# Mutating an antibody Fv against a phage gp6-like head-tail connector protein

The surface this antibody covered ran along one helix of the target, from an acidic loop at its start to a stretch rich in alanine, and took in part of a second loop nearby. The target was a phage gp6-like head-tail connector protein from Hyphomicrobiales. All structures and binding effects here were computed, and none was measured in an experiment.

Target sequence: MALVDLDLVKKHLRVDWDDEDVEIEAYLAAAETIITEYLDRAILPTGPVPEDNPTAMIVTPPITAAILLVTNDLFDNRTPHESDGEAMLSPTVRRLLAPYRVWRQMEDEHGRPL

Starting Fv: VH: QVQLVQSGAEVKKPGSSVKVSCKASGGSLGNRPVSWVRQAPGQGLEWMGWILPFIGFANYAQKFQGRVIITADESSNTAYMELNSLKSEDTAVYYCAKYGYEEDYSSGRRTYLGIDIWGQGTMVTVSS VL: DIVLTQTPLSLPVSLGDQASISCRSSQSLLSSRSENRFHWYLQKPGQSPKLLIYKVSNRASGVPDRFSGSGSGTDFTLKISRVEAEDLGVYFCSQIPNANQITFGAGTKLELK

Predicted complex (target, then binder):
């Protein structure tokens, strides 16, 4: 189940044709995965939060905005020209996600838990 | 038109791994999905997963999650599928395939055609 | 998960016969353009699958007009008005409910009686 509706994604991308829907869904899946892995927690489209997974949370407007921004970046860069292979998390996206990120075993420069 | 050329047939023992290559020519793989589909002898087609080659993001069918690794190398314009912990039921022809499109002359828009560009297939035989 | 059920699994014909192959989806797609995601393939012996009909009813390049596709919702049909020897092989339907799921039917073998 997608966290963000395809119609909202297409409106954000300014795409009013259906011919690319499967490719746009692939970019959306990548964006959602990149972001949920960055947050290190389950992100659900609707509630309630499962009792057996208390770090799970419901998608919020800042997370939706981050997903849209990453999806748009993937959509704009769909043909190769310059690829560095790095994660597509801009400073703006990181700022949107910072309040929701779970830090597990954050380590100092010597490998010790924070 | 992009063409997909796969590596040659392989014979493997149970418990081993196989890595099949899929090289594109006549165009770049790009950041468009490349799928892997297999077909056991006398059986139907089974989708295994896809990759967005330039960013390296792969997604897998639930059946293969944990056993399959799909990667790509943009510098060689090649996608790869690695299947681990092989069993006799993994004996199949493995295909790489790309989504195709057709350009609508009157509107200038591209029409998505589903999976239209197939590699020639790679037979993988798993036997004792 | 979506399951595609093809009938018949084997279709013996004589050359010149009309042939009809059915594909039923276990559920309708949730997207507003579900027909954009349904395709037919032909696989001849020893060959890779080849796109035959895309988006329910559109013939792929080089496909003769004796092939036609129709259907909507959960029920789809491929028809061959007059079977020729080059049409023999296995026909697969395919549906792509979303980017994370590509489903194929089990196939229908079109073969001589």
């Amino acid at each position: 189940m997608a966290l963000v509706d395809l119609d909202l994604v297409k409106k954000h991308l300014r795409v009013d044709w259906d011919d690319e829907d499967v490719e746009i869904e692939a970019y959306l899946a990548a964006a959602e995965t990149i972001i949920t892995e960055y947050l290190d927690r389950a992100i659900l489209p609707t509630g309630p939060v499962p009792e057996d997974n208390p770090t799970a949370m419901i998608v919020t407007p800042p997370i939706t905005a981050a997903i849209l921004l990453v999806t748009n970046d993937l959509f704009d860069n769909r043909t190769p020209h310059e690829s560095d292979g790095e994660a597509m998390l801009s400073p703006t996206v990181r700022r949107l996600l910072a309040p929701y990120r779970v830090w597990r075993q954050m380590e100092d420069e010597h490998g010790r838990p924070l | 038109q992009v063409q997909l050329v796969q590596s040659g047939a392989e014979v493997k023992k149970p418990g081993s791994s196989v890595k099949v290559s899929c090289k594109a020519s006549g165009g770049s793989l790009g950041n468009r999905p490349v799928s892997w589909v297999r077909q056991a002898p006398g059986q139907g087609l089974e989708w295994m997963g896809w990759i967005l080659p330039f960013i390296g993001f792969a997604n897998y069918a639930q059946k293969f999650q944990g056993r399959v690794i799909i990667t790509a190398d943009e510098s060689s314009n090649t996608a790869y599928m690695e299947l681990n912990s092989l069993k006799s039921e993994d004996t199949a022809v493995y295909y790489c395939a790309k989504y195709g499109y057709e350009e609508d002359y009157s509107s200038g828009r591209r029409t998505y055609l589903g999976i239209d560009i197939w590699g020639q297939g790679t037979m993988v035989t798993v036997s004792s | 998960d979506i399951v595609l059920t093809q009938t018949p699994l084997s279709l013996p014909v004589s050359l010149g016969d009309q042939a009809s192959i059915s594909c039923r989806s276990s559920q309708s797609l949730l997207s507003s353009r579900s027909e954009n995601r349904f395709h037919w393939y032909l696989q001849k012996p020893g060959q890779s699958p080849k796109l035959l009909i895309y988006k329910v009813s559109n013939r792929a390049s080089g496909v003769p007009d004796r092939f036609s596709g129709s259907g909507s919702g959960t029920d789809f049909t491929l028809k061959i008005s007059r079977v020729e020897a080059e049409d023999l092989g296995v026909y697969f339907c395919s549906q792509i409910p979303n980017a994370n799921q590509i489903t194929f039917g089990a196939g229908t073998k079109l073969e001589l009686k």

Numbering runs sequentially along each chain, with no antibody numbering scheme. Antibody residues are marked VH or VL.

In the starting model, CDR-H1 met target E23, Y27 and R78, while CDR-H2 covered the helix from A26 to T33. CDR-H3 and the VL loops gathered around target W17 to A26. Each variant was made from, and compared with, the best design so far, called the incumbent.

## VH R to K at position 109 and VL N to S at position 36

These mutations left predicted binding about the same. VH R109 had rested against target W17, whereas lysine found no lasting partner, and VH R32 lost its packing against target E23. VL S36 grazed target D18 as asparagine had. The lost contacts apparently mattered little, and the starting design remained the incumbent.

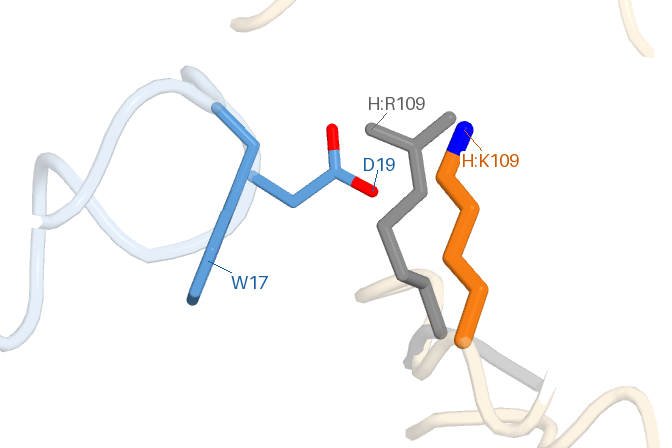
VH R to K at position 109 beside target W17 and D19, with the old side chain gray, the new one orange and target residues blue. These views use one predicted model apiece and draw its polar contacts as dashes; the discussion ignores those that don't recur across predictions.

## VH Y to Q at position 112

Glutamine was predicted neither to improve nor to impair binding, and was not kept. The tyrosine ring had lain against target D19 and V22, but glutamine only brushed these and E23. VH Y101 gained a hydrogen bond to target E23, which may have offset the lost packing.

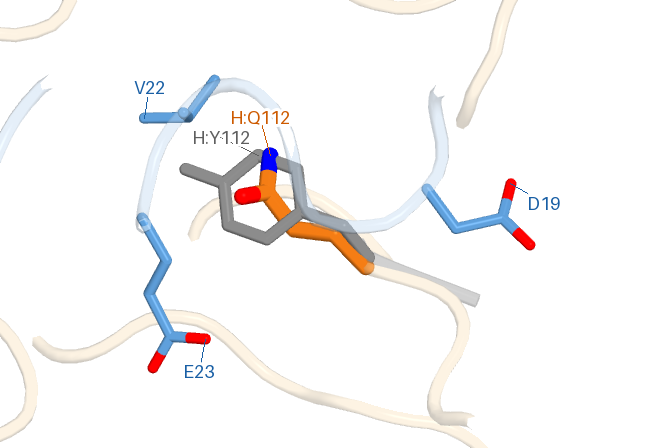
VH Y to Q at position 112, with target D19, V22 and E23.

## VH Y to H at position 112

With histidine, the predicted effect was neutral and the incumbent stayed. The smaller ring held contact with target D19 but gave up V22, and VH Y101 again bonded to target E23. Tyrosine itself seemed dispensable here.

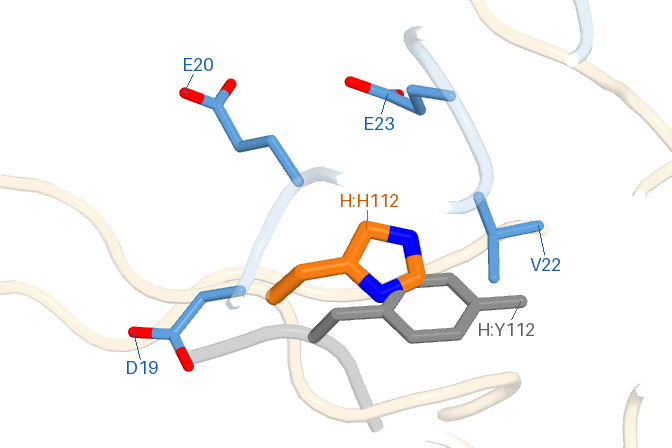
VH Y to H at position 112, with target D19, E20, V22 and E23.

## VH L to I at position 52 and VL R to Y at position 37

This variant was expected to bind about as well as the incumbent, and was set aside. VH I52 covered target A26 and Y27 as leucine had. VL Y37 stayed against target V22 but traded arginine's salt bridges to D21 and E25 for hydrogen bonds to the backbone of D19, D21 and V22.

Elsewhere, VL R33 gained a salt bridge to target E25, VL S32 reached D18 and VH I55 reached M88, while VH R32, Y99 and Y112 lost packing. Gains and losses may have cancelled.

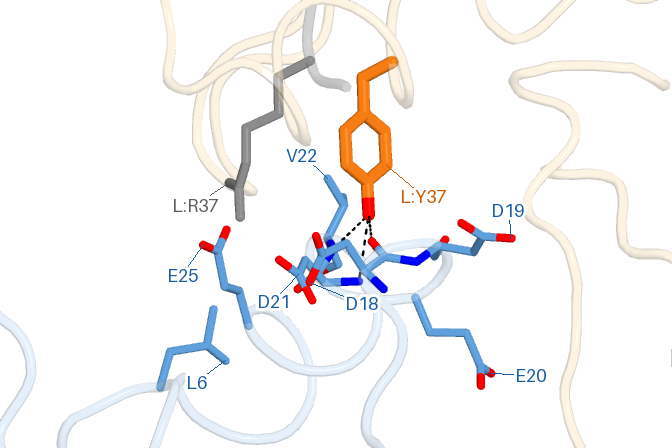
VL R to Y at position 37, with target residues including D19, D21, V22 and E25.

## VH F to M at position 57

Methionine made a poorer predicted binder and was rejected. Phenylalanine had covered target A29, A30 and T33, whereas methionine left A29 and reached toward I34. A new hydrogen bond from VL N36 to target D18 did not make up the difference. Alanines leave a shallow surface on a helix, which a flat ring probably covered better than a flexible chain.

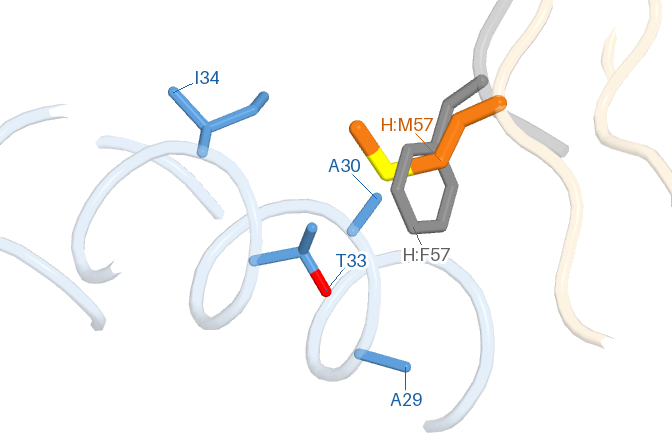
VH F to M at position 57, with target A29, A30, T33 and I34.

## VH G to L at position 30 and VL A to V at position 99

Together, these mutations were predicted to impair binding, and neither was kept. VH G30 had lightly touched target R78 and P80, but leucine made no stable contact. VL V99 preserved alanine's backbone hydrogen bond to target E25 and its packing with E25 and A26. VH W50 and F54 even gained contact with target A29 and R78, respectively, so the contacts did not readily explain the decline.

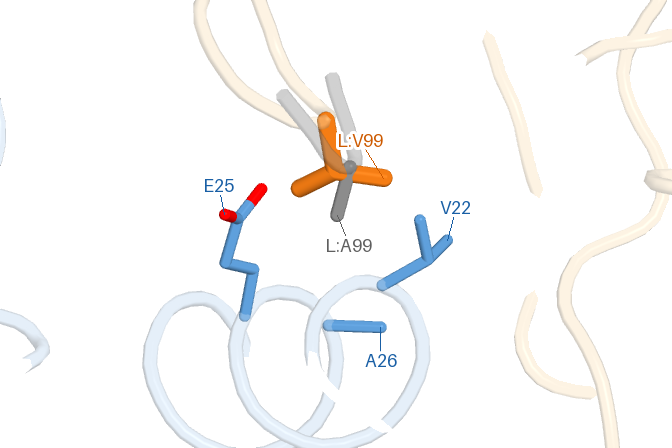
VL A to V at position 99, with target V22, E25 and A26.

## VL R to K at position 33 and VL N to S at position 36

Predicted binding held level, leaving the incumbent in place. VL R33 had leaned on target D18, while lysine only skimmed L6, D7 and D21. VL S36 remained in slight contact with target D18. Lysine kept a positive charge near this acidic patch, and arginine's particular packing seemed unnecessary.

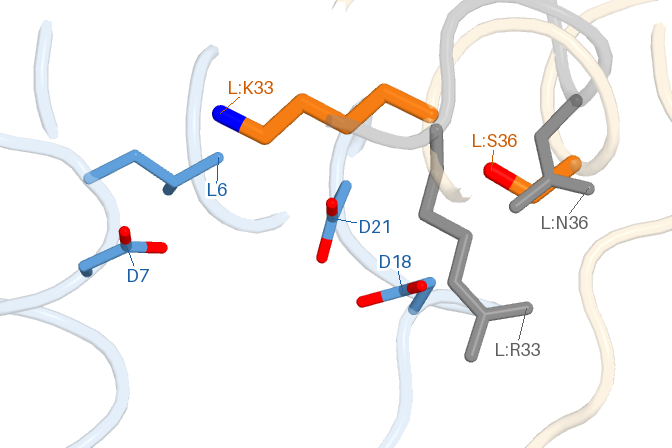
VL R to K at position 33 and N to S at position 36, with target L6, D7, D18 and D21.

## VH G to F at position 30

The phenylalanine variant was expected to be a weaker binder and was dropped. Its ring settled against target P80, where glycine had only grazed R78 and P80, so added contact brought no benefit. Both variants with a large residue here had fared worse, suggesting that the loop needed glycine's small size or backbone freedom.

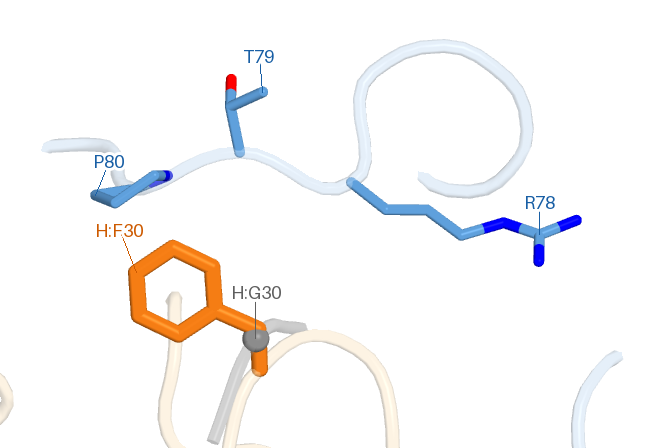
VH G to F at position 30, with target R78, T79 and P80.

## VH F to R at position 57 and VH T to A at position 111

The predicted effect of this pair was negative, so the incumbent stood. VH R57 contacted target A30 and I34 and formed a salt bridge with E37, but abandoned A29 and T33. VH A111 brushed target D19 as threonine had. An exposed salt bridge may have been a poor exchange for the ring's nonpolar cover, though the mutations were not separated.

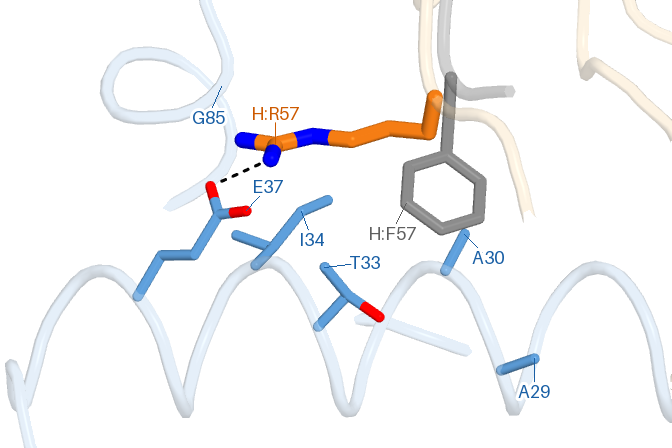
VH F to R at position 57, with target residues including A29, A30, T33, I34 and E37.

## VH L to T at position 52 and VL R to E at position 33

This combination was a far poorer predicted binder and was discarded. VH L52 had covered target A26 and Y27, and VL R33 had touched D18, but the variant's placement was too uncertain for new contacts to be read. Threonine offers less nonpolar surface, and glutamate could have been repelled by the acidic patch. Either or both might have been responsible.

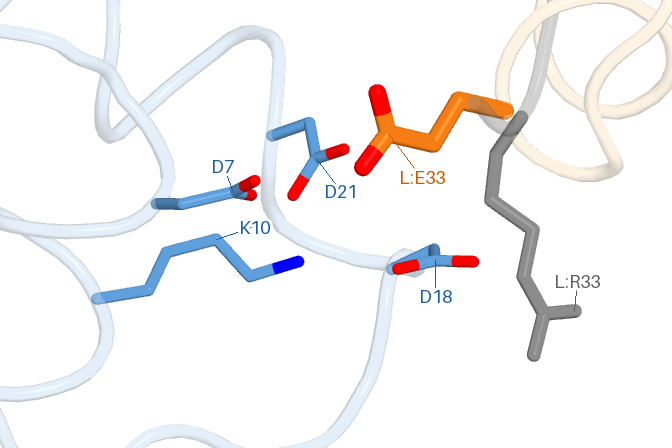
VL R to E at position 33, with target D7, K10, D18 and D21.

## VH S to D at position 28 and VH F to M at position 57

These mutations gave a weaker predicted binder and were not adopted. VH D28 lost serine's light touch on target P80. VH M57 lay against target T33 and I34, leaving A29 and A30. Methionine alone had already impaired predicted binding, so aspartate's own effect was unclear.

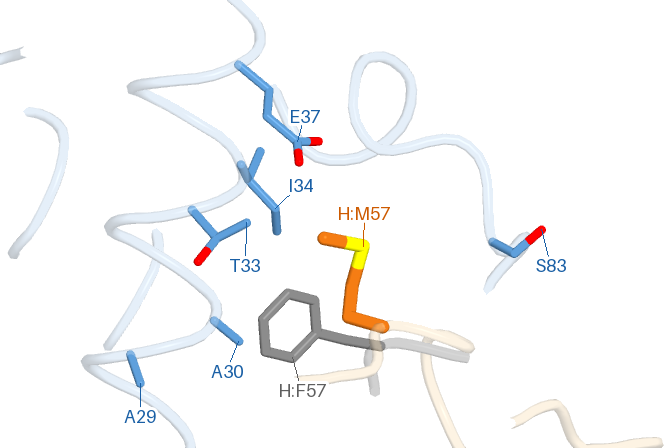
VH F to M at position 57, with target residues including A29, A30, T33 and I34.

## VL N to G at position 98

Glycine made no appreciable difference to predicted binding and was not retained. Both residues only skimmed target E25, suggesting that the asparagine side chain contributed little.

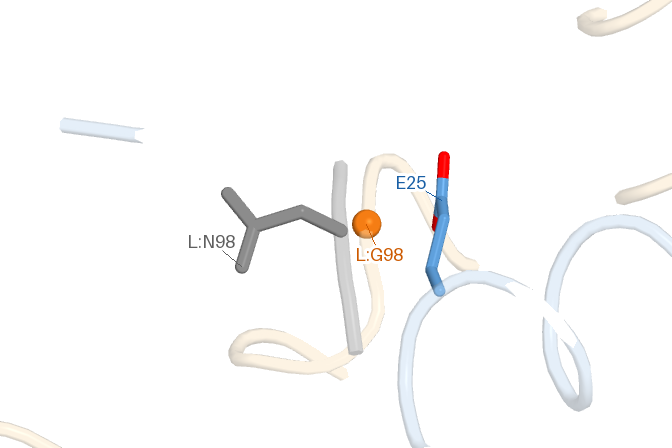
VL N to G at position 98, with target E25.

## VH P to L at position 33

Leucine was predicted to improve binding, and this variant became the incumbent. Proline had contacted only target E23. Leucine spread across V22, E23 and A26, and its backbone formed a hydrogen bond to E23. Unlike proline, leucine has a backbone NH to donate, so the gain plausibly came from both that bond and fuller nonpolar packing.

Meanwhile, VL A99 shifted its packing from target A26 to V22, and VL R33 came near the like-charged target K10.

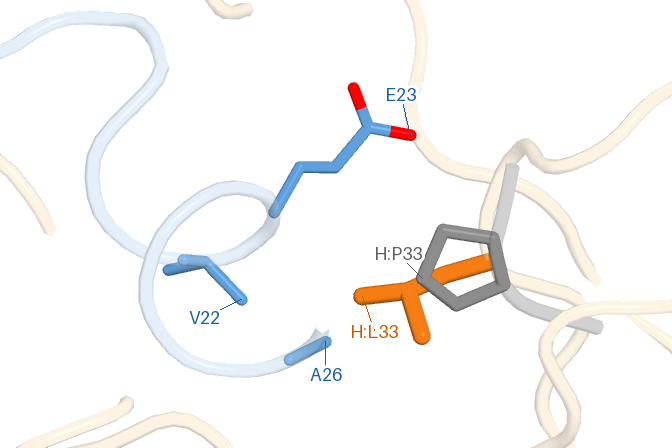
VH P to L at position 33, with target V22, E23 and A26.

## VH F to W at position 57

Added to the incumbent carrying VH L33, tryptophan had a negative predicted effect and was rejected. It covered target A29, A30 and T33 just as phenylalanine had. VL I96 gained contact with target V22, and VL A99 moved back from V22 to A26. These contacts did not explain the result, but the alternatives tried at VH 57 suggested that phenylalanine's particular size and shape mattered.

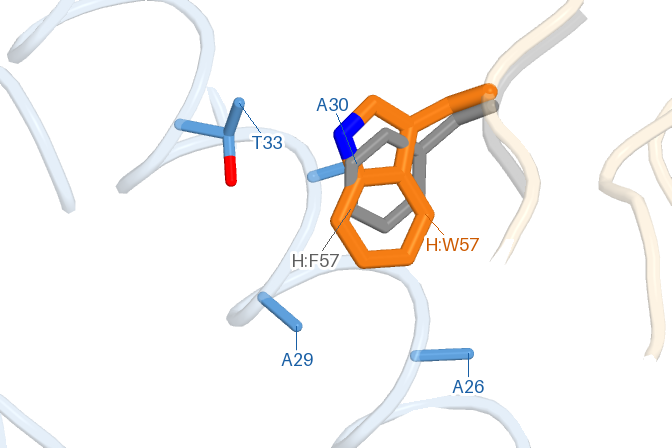
VH F to W at position 57, with target A26, A29, A30 and T33.

## VH Y to F at position 112 and VL R to K at position 37

This variant was expected to be a stronger binder and took over as incumbent, keeping VH L33. In the previous incumbent, VH Y112 had rested only on target D19. Phenylalanine contacted both D19 and V22 and added a backbone hydrogen bond to D19. VL K37 stayed against target V22, exchanging arginine's salt bridges to D21 and E25 for a hydrogen bond to the D18 backbone.

A closer fit around the acidic loop and V22 may have outweighed the lost salt bridges. Neither mutation was tried alone, so the credit belonged to the pair.

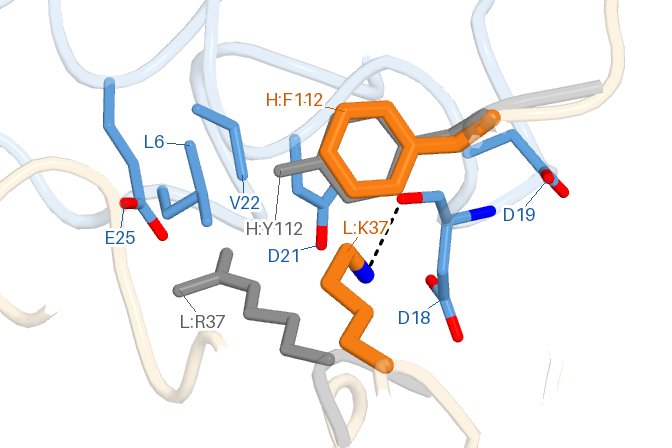
VL R to K at position 37 and VH Y to F at position 112, with target residues including D18, D19, D21, V22 and E25.

## VH R to S at position 32 and VH F to P at position 112

These mutations were predicted to impair binding severely, and the incumbent was retained. VH R32 had formed a salt bridge with target E23 and lain against R78 despite their like charges, whereas serine held no stable contact. VH P112 still touched target D19 but lost V22 and the backbone hydrogen bond, consistent with proline's missing NH.

VH L33 also lost its bond and packing with target E23, and VL R33 left L6. The grip on D19 and E23 seemed to loosen at once, though the blame could not be divided.

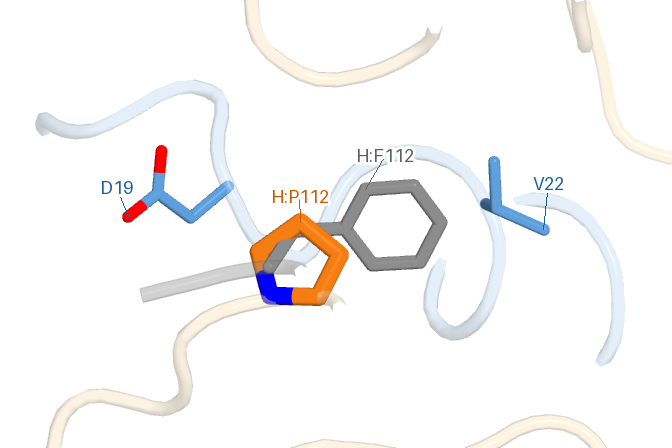
VH F to P at position 112, with target D19 and V22.

## VL R to F at position 33

With phenylalanine, predicted binding was essentially unchanged, and the incumbent stayed. Arginine had by then contacted target L6, D18 and D21, with salt bridges to D7 and D21. Phenylalanine kept only D18, and VL K37 lost its bond to that residue's backbone. Relief of repulsion from target K10 may have compensated, or the exposed salt bridges may have been worth little.

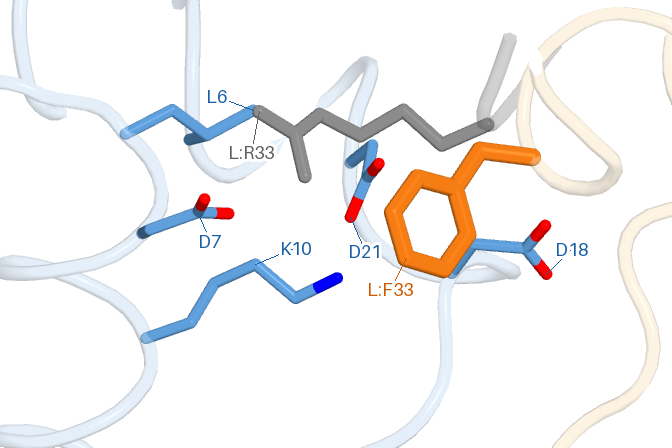
VL R to F at position 33, with target L6, D7, K10, D18 and D21.

## The best design and what the target wants

The best design carried VH P to L at position 33, VH Y to F at position 112 and VL R to K at position 37. It was a far better predicted binder than the start, with a confidently modelled interface.

Final Fv: VH: QVQLVQSGAEVKKPGSSVKVSCKASGGSLGNRLVSWVRQAPGQGLEWMGWILPFIGFANYAQKFQGRVIITADESSNTAYMELNSLKSEDTAVYYCAKYGYEEDYSSGRRTFLGIDIWGQGTMVTVSS VL: DIVLTQTPLSLPVSLGDQASISCRSSQSLLSSRSENKFHWYLQKPGQSPKLLIYKVSNRASGVPDRFSGSGSGTDFTLKISRVEAEDLGVYFCSQIPNANQITFGAGTKLELK

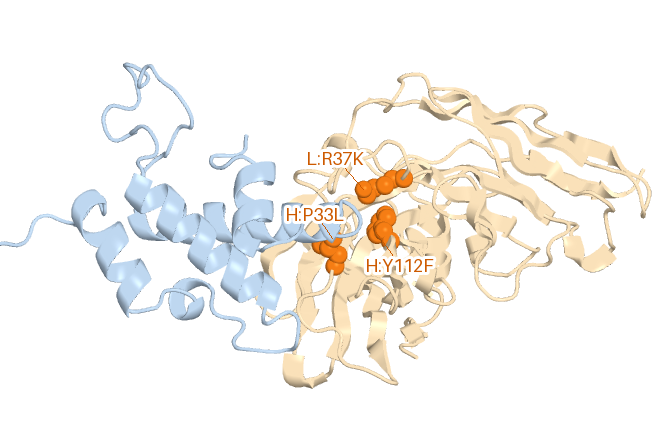
The final complex, with the target pale blue, the Fv pale orange and side chains that differ from the start as orange spheres.

The predictions favored nonpolar cover along the target helix: leucine at VH 33 over V22, E23 and A26, and phenylalanine at VH 57 over A29, A30 and T33. Between them, VH W50 and a leucine or isoleucine at VH 52 covered A26. At the acidic end, they favored VH F112 together with VL K37, both against target V22. The improved variants each gained hydrogen bonds involving backbone atoms, to target E23 in one case and to D18 and D19 in the other.

Positive residues lined the acidic surface, with VH R32 at target E23, VH R109 at D16, VH R110 at E20 and VL K55 at D19. Salt bridges alone were a poor guide, however, since VL 33 gave up its own with no predicted cost.

The predictions argued against bulk at VH 30 and against methionine, tryptophan or probably arginine at VH 57. The largest predicted losses came from two pairs, VH T52 with VL E33 and VH S32 with VH P112, and both are best avoided.